The target was a DNA-binding protein from Chitinophagaceae, possibly a single domain of it.

Target sequence: MCKFITVALAAMITSFSVSAQTKITPDEAAKHIGDSVIVCGKIFGGRYFDKGENKITLLNMGAAYPQSPLTIVIEEAGRKNFTLKPEEFYTDKEVCISGVIKEFKGKPQIIVAKEADIVVKK

Starting nanobody (VHH), numbered sequentially along the chain: EVKLVESGGGLVQPGGSLRLSCAASGSISGLMAVGWYRQTPGKQRDLVADIIGNFMESYGDSVKGRFTISRDNTKNTVYLQMNSLKPEDTAVYYCYGASWDSPDYWGQGTQVTVSS

Structure prediction before any mutation:
């Protein structure tokens, strides 16, 4: 039955997403909210905000702030897992980043907890 | 370039309220963070409140629960609502803005005096 076979193929495709990450560009991030992805593109700048009670590191991927289509978020706990200053080291580099795309106040983000999740392209 | 000008400072009694405004000459939508610091004579400037990346608010411990920061990008303005003011809130309040890849911008400051 064609209808039954199509449903089985669709189910197989959905189970496939558990084991593989979709490779995307930063401009595609908004289409992948909730997805585990590999996103490749240029980091245009970054900043470590360390003066308040809530400390955070932000990198802009794909374009400079505020036009950046994807924000890379390194929470203070995750920053301890970096041997370098991410906002200085990654600026102007082409990188690939593995993670889950989240949305906060309508903007796509990836939270990155470790240096290994950011790979600089050579 | 962004120029920041504070207003709304003044003398207020303990327990009172005051609203500070910070008008920007350029768009604040391009600023990575906006906020307020305060300084008393002989001391370093302390963070009062900021908004980072239009999503994360942060407050100094002594003002948490009493002060509220907000921004209005269409008016190029940052606000600080100050409630339940105490004499120890007496200070010069500075508006600041952080750009992505240039030095921070600072206003000239506005005096807040809380005294009976």

Nothing here was measured: every structure and every effect on binding is a prediction.

The first design carried N54D+A98L, and computed binding went down sharply from that of the starting nanobody, which served as the reference. Binder Asn54, in CDR2, had only grazed target Tyr65 and Lys105, while binder Ala98, in CDR3, had lain at the edge of target Arg47 and Phe49. The mutant could not be placed reliably on the target. A new charge or a bulkier side chain may have been hard to accommodate, but such faint contacts did not explain the loss. Both mutations were discarded.

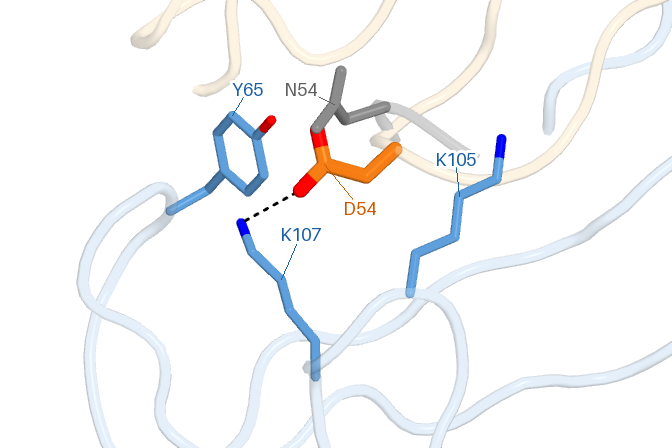
N54D near target Tyr65, Lys105 and Lys107, with the old side chain in gray, the new one in orange and target residues in blue. Throughout, dashed lines are the polar contacts of just the one model drawn; the description keeps to bonds found in a majority of the models.

With M56F, computed binding went down. The CDR2 methionine had rested against target Asn54 and Ile56, whereas phenylalanine lay against target Leu58 and Phe104. Its neighbors changed partners too: binder Asn54 gained a hydrogen bond to target Tyr65, binder Phe55 traded target Ile56 for Lys107, and the backbone of binder Glu57 lost its hydrogen bond to target Asn54. The rigid ring seemed to rearrange a loop that flexible methionine had suited better, so Met56 stayed.

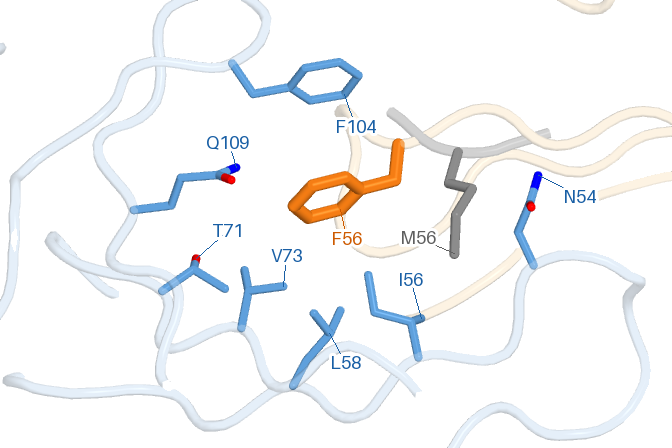
M56F with target residues including Asn54, Ile56, Leu58 and Phe104.

The pair A33Y+Y59S sent computed binding steeply down. Binder Ala33, in CDR1, had sat against the ring of target Phe49, and binder Tyr59, in CDR2, had just brushed target Glu53. No dependable complex emerged. Crowding at Phe49 was a plausible cause, although this design could not separate it from the loss of Tyr59. The reference stood.

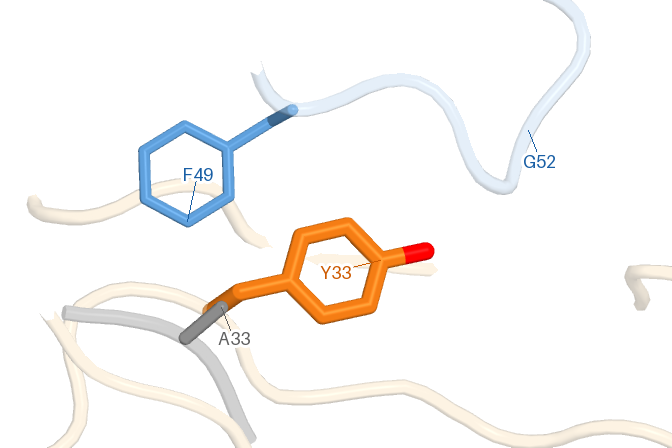
A33Y beside target Phe49 and Gly52.

G30D+S99V left computed binding essentially unchanged. In CDR1, Gly30 had hardly reached target Tyr65 and Pro66, and the new aspartate settled against Pro66. In CDR3, valine kept the hydrogen bond that Ser99 had made to target Arg47, as it could because the bond came from the binder's backbone. Binder Ser58 added a hydrogen bond to target Glu53, and binder Ala98 closed in on target Phe49. The extra contacts brought no net benefit, and the pair was not adopted.

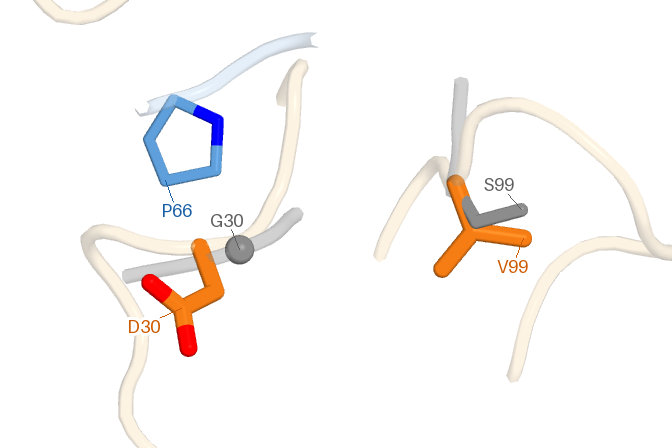
G30D+S99V, with target Pro66.

When D104R was introduced, computed binding went down a long way. Asp104, in the binder's CDR3, had formed a salt bridge with target Arg47, and the arginine variant had no well-defined binding mode. Reversing the charge removed that attraction and presumably set two positive groups against each other. Since the mutation came alone, it made a good case for keeping the aspartate.

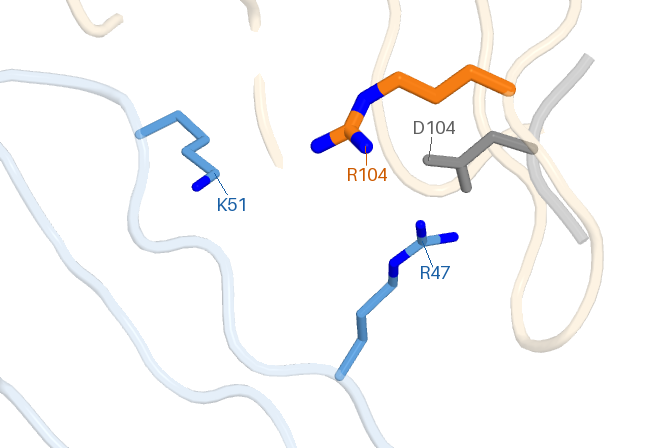
D104R with target Arg47 and Lys51.

Computed binding went down for M32Y+S58N. Binder Met32, in CDR1, had nestled among target Phe49, Leu58 and Tyr65, and binder Ser58, in CDR2, had hydrogen-bonded to the backbone of target Glu53 and Asn54. The mutant's position on the target was uncertain. Tyrosine may have been too broad for the hydrophobic site, or asparagine may have disturbed the polar contacts. Neither was carried forward.

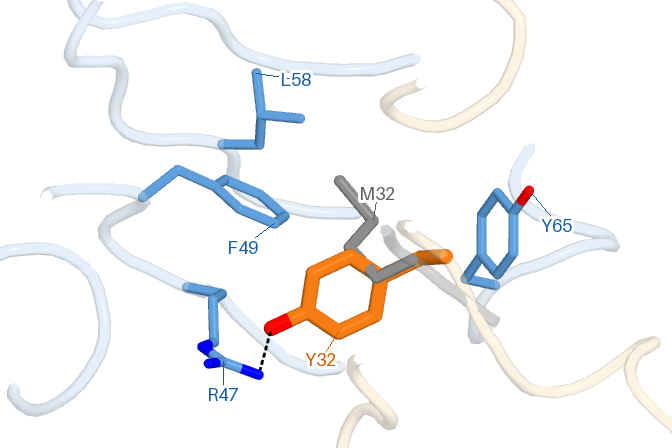
M32Y among target Arg47, Phe49, Leu58 and Tyr65.

The next design, A33S+S58G, took computed binding far down. Serine put a hydroxyl where the methyl group of binder Ala33 had met target Phe49, and glycine removed the side chain with which binder Ser58 had held the backbone of target Glu53 and Asn54. No trustworthy arrangement was found. Either a polar group against the ring or the missing hydrogen bonds could have been responsible, and the reference was retained.

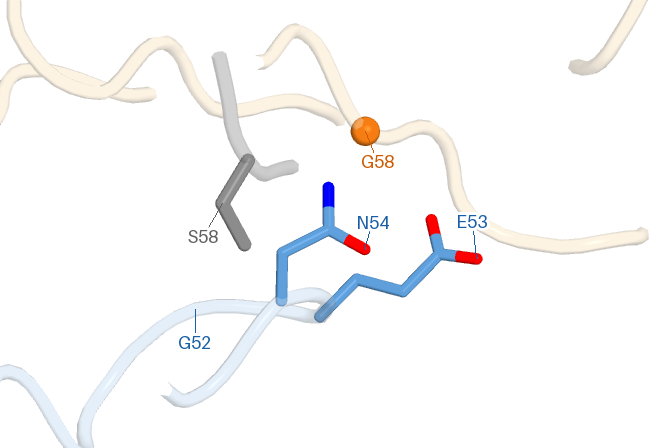
S58G next to target Gly52, Glu53 and Asn54.

With S29M+M32T, both in CDR1, computed binding again went down heavily. Binder Ser29 had been peripheral, skimming target Tyr65 and Pro66, while binder Met32 had reached target Phe49, Leu58 and Tyr65. The complex could no longer be modelled with confidence. Short, polar threonine was unlikely to span the same surface, making it the more natural suspect, though its effect was not isolated. The pair was set aside.

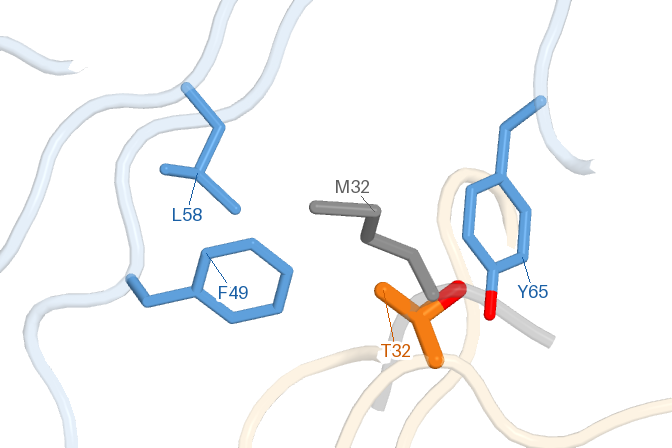
M32T with target Phe49, Leu58 and Tyr65.

The single mutation L31F made computed binding go up. Leucine at this CDR1 position had made only glancing contact with target Tyr65, and with phenylalanine in place the binder's backbone formed a hydrogen bond to that residue. The ring therefore probably helped indirectly, by settling the loop in a favorable position. This design became the reference.

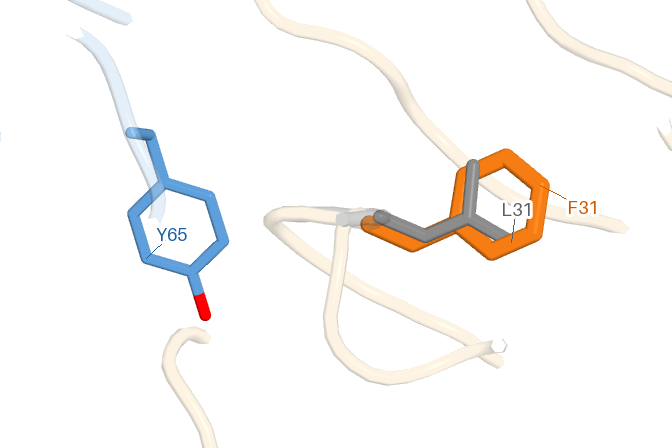
L31F beside target Tyr65.

On that background, I52P drove computed binding sharply down. Binder Ile52, in CDR2, had lain against target Phe49 and Ile56, and the proline variant found no convincing fit. Proline offers less hydrophobic reach, lacks a backbone NH and restricts the chain, so it may have spoiled both the packing and the shape of CDR2. Isoleucine was kept.

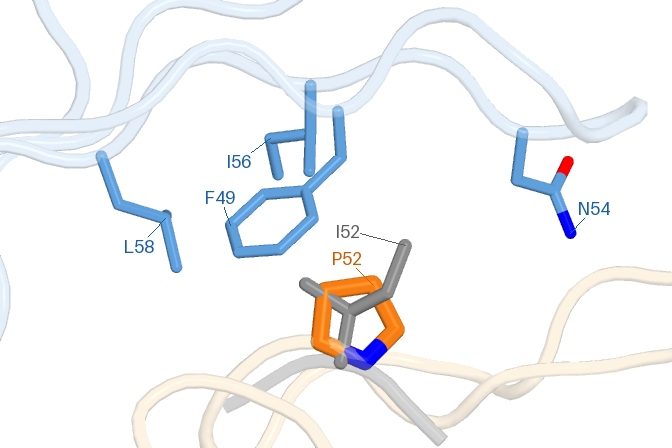
I52P with target Phe49, Asn54, Ile56 and Leu58.

For S58A+A98M, computed binding went down by a wide margin. Alanine lacked the hydroxyl that had linked binder Ser58 to the backbone of target Glu53 and Asn54, and methionine added bulk where binder Ala98 had lightly met target Arg47 and Phe49. The binding mode was left unresolved. The result echoed the earlier losses with Gly58 and Leu98 in the binder, but all had come in pairs, so blame could not be assigned. Both were dropped.

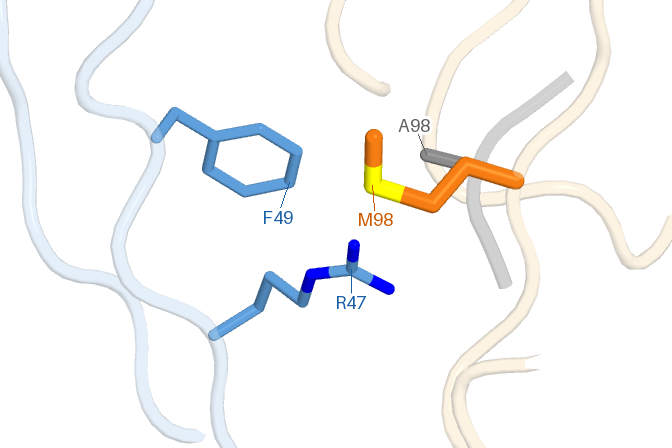
A98M near target Arg47 and Phe49.

E57I brought computed binding down. Like the glutamate before it, isoleucine at this CDR2 position hydrogen-bonded through its backbone to target Asn54. The differences lay nearby: binder Ser58 lost its bond to the backbone of target Glu53, framework Lys64 no longer leaned on Glu53, and framework Leu47 moved from target Lys51 to Gly52. The branched, nonpolar side chain appeared to unsettle the grip on this target loop, and Glu57 remained.

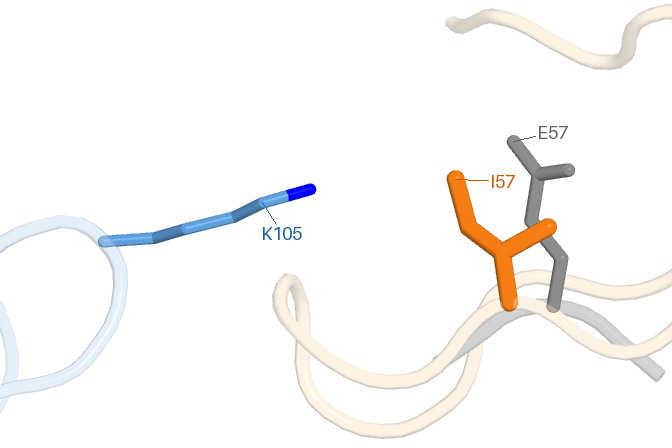
E57I with target Lys105.

A33Y was then tried alone, and computed binding went down drastically. The close contact between binder Ala33 and target Phe49 gave way to a complex with no reliable geometry. Tyrosine was thus enough to cause a large loss without Y59S, most likely because there was little room against the target's ring. The reference kept its alanine.

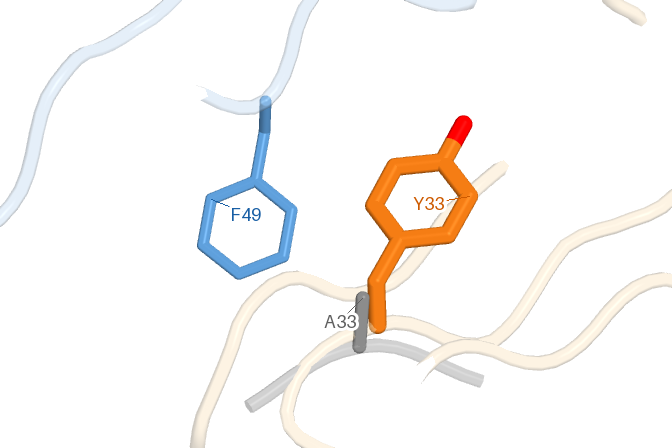
A33Y facing target Phe49.

The combination M32L+M56I pushed computed binding far down. In the reference, binder Met32 touched target Arg47 as well as Phe49, Leu58 and Tyr65, and binder Met56 lay along target Asn54 and Ile56. Both replacements were hydrophobic, yet the nanobody could not be positioned with any certainty. Shape may have mattered as much as hydrophobicity, since branched side chains cannot extend and bend as methionine does. The pair was rejected without showing which mutation cost more.

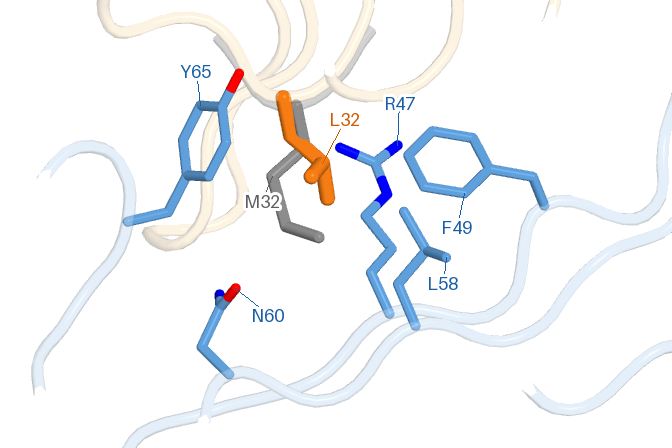
M32L among target Arg47, Phe49, Leu58, Asn60 and Tyr65.

After F55D, computed binding went down. The CDR2 phenylalanine had covered target Ile56, Leu58, Phe104 and Lys105. Aspartate kept only Lys105, with which it formed a salt bridge. That ion pair apparently could not repay the loss of a broad hydrophobic contact, and the reference was unchanged.

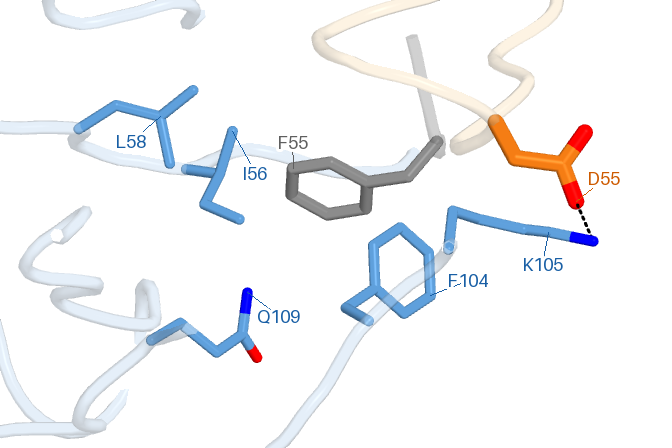
F55D with target Ile56, Leu58, Phe104, Lys105 and Gln109.

At the same position, F55I made computed binding go down steeply. No credible complex was obtained to replace the one in which the ring had met target Ile56, Leu58, Phe104 and Lys105. Together, the two variants suggested that this patch needed a large, flat side chain. Aspartate's salt bridge may have softened its loss, but the contacts could not establish why isoleucine fared worse. Phe55 was retained.

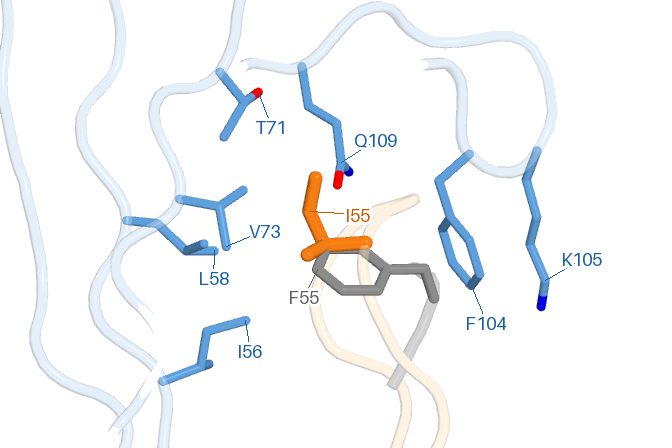
F55I with target residues including Ile56, Leu58, Phe104 and Lys105.

With S58N+W100E, computed binding went up. Where binder Ser58 had bonded to the backbone of target Glu53 and Asn54, asparagine fitted against Gly52 and Asn54 and hydrogen-bonded to both the backbone and side chain of the latter. In CDR3, Trp100 had rested on target Phe44, Gly45 and Ala64. Glutamate gave up Phe44 but added hydrogen bonds to target Asn60 and the backbone of Tyr65, whose polar groups suited a carboxylate.

There were costs: binder Glu57 lost its backbone bond to target Asn54, binder Leu47 and Lys64 lost packing against target Lys51 and Glu53, respectively, and binder Asp61 came close to the like-charged target Glu53. The new hydrogen bonds seemed to outweigh these, though neither mutation could be credited alone. The result also pointed to M32Y as the likelier problem in the earlier design containing S58N. Both mutations entered the reference.

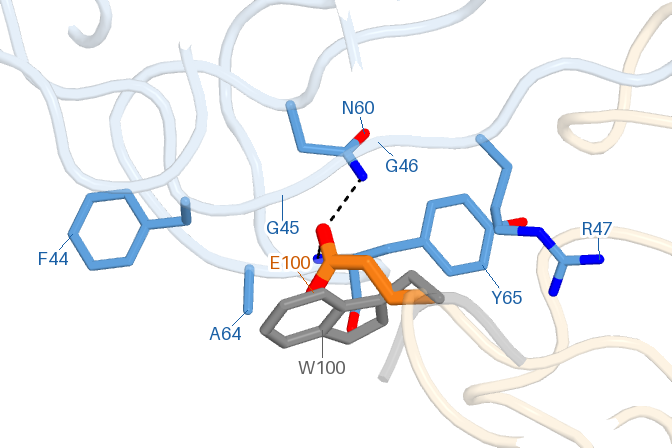
W100E with target residues including Phe44, Gly45, Asn60, Ala64 and Tyr65.

Computed binding went up with D101G+P103K. Neither original CDR3 residue had made lasting contact with the target. Gly101 now formed a backbone-to-backbone hydrogen bond with target Gly46, and the backbones of both Gly101 and Lys103 bonded to target Arg47. Binder Tyr96 also gained a hydrogen bond to Arg47, binder Ala98 pressed against it, and binder Met32 reached target Gly46. Adding glycine and removing proline probably freed the loop to lie along this target strand, although their separate contributions were unknown. The design became the reference.

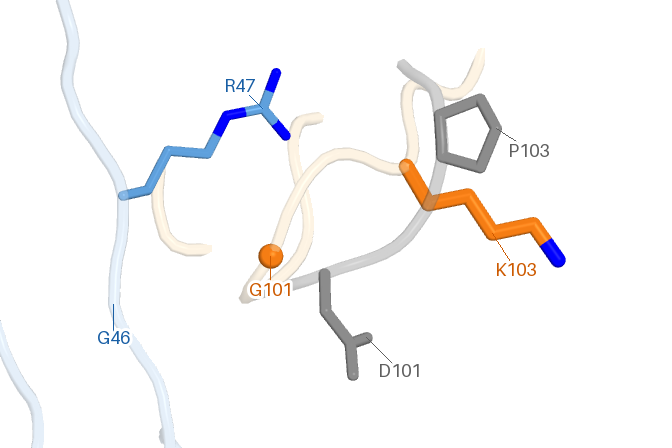
D101G+P103K alongside target Gly46 and Arg47.

I52V+N58F sent computed binding a long way down. The shorter valine at binder position 52 still met target Phe49 but no longer reached Ile56. Phenylalanine at binder position 58 lay against target Glu53, giving up asparagine's packing on Gly52 and Asn54 and its hydrogen bonds to Asn54. The salt bridge from binder Lys64 to target Glu53 disappeared, as did the bond from binder Gly101 to target Arg47. Hydrophobic and polar losses could both have contributed, and neither mutation was kept.

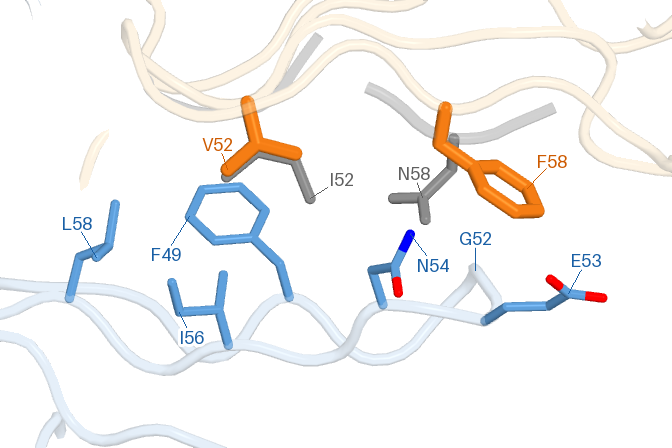
I52V+N58F with target Phe49, Gly52, Glu53, Asn54, Ile56 and Leu58.

The best design overall was therefore L31F+S58N+W100E+D101G+P103K, whose computed binding was far above that of the starting nanobody and whose interface was predicted with confidence.

Final sequence: EVKLVESGGGLVQPGGSLRLSCAASGSISGFMAVGWYRQTPGKQRDLVADIIGNFMENYGDSVKGRFTISRDNTKNTVYLQMNSLKPEDTAVYYCYGASEGSKDYWGQGTQVTVSS

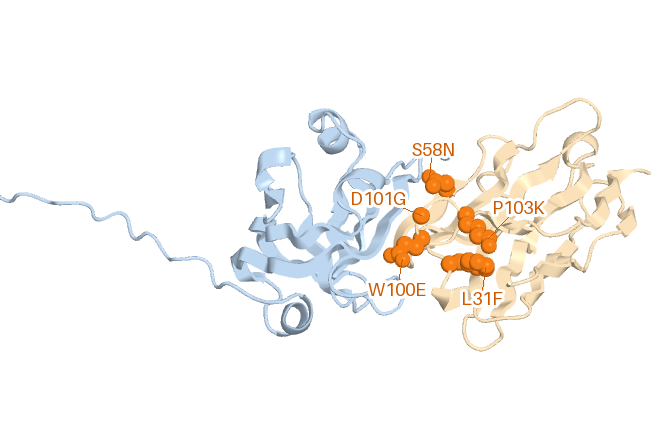
The whole final complex, with the target in pale blue, the binder in pale orange and side chains that differ from the start as orange spheres.

For this target, the predictions favored a closely fitted hydrophobic center over Phe49, Ile56, Leu58, Tyr65 and Phe104. The binder supplied it with flexible methionines at 32 and 56, a small alanine at 33, isoleucine at 52 and an aromatic ring at 55. Phenylalanine was also preferred at binder position 31, although its bond to target Tyr65 was not among the final contacts.

Around that center, the predictions favored polar partners. Target Arg47 took a salt bridge from binder Asp104 and hydrogen bonds from Tyr96 and the CDR3 backbone, helped by the Gly101 and Lys103 pair. Binder Glu100 engaged target Asn60 and the backbone of Tyr65, while binder Asn58 and Lys64 held the target loop from Gly52 to Asn54.

The predictions argued against a positive charge at binder position 104, bulk at 33, proline at 52, isoleucine at 57, a rigid ring at 56 and loss of the ring at 55. Less certainly, because these mutations came only in pairs, they also disfavored replacing Met32, enlarging Ala98 or leaving binder position 58 without a hydrogen-bonding side chain.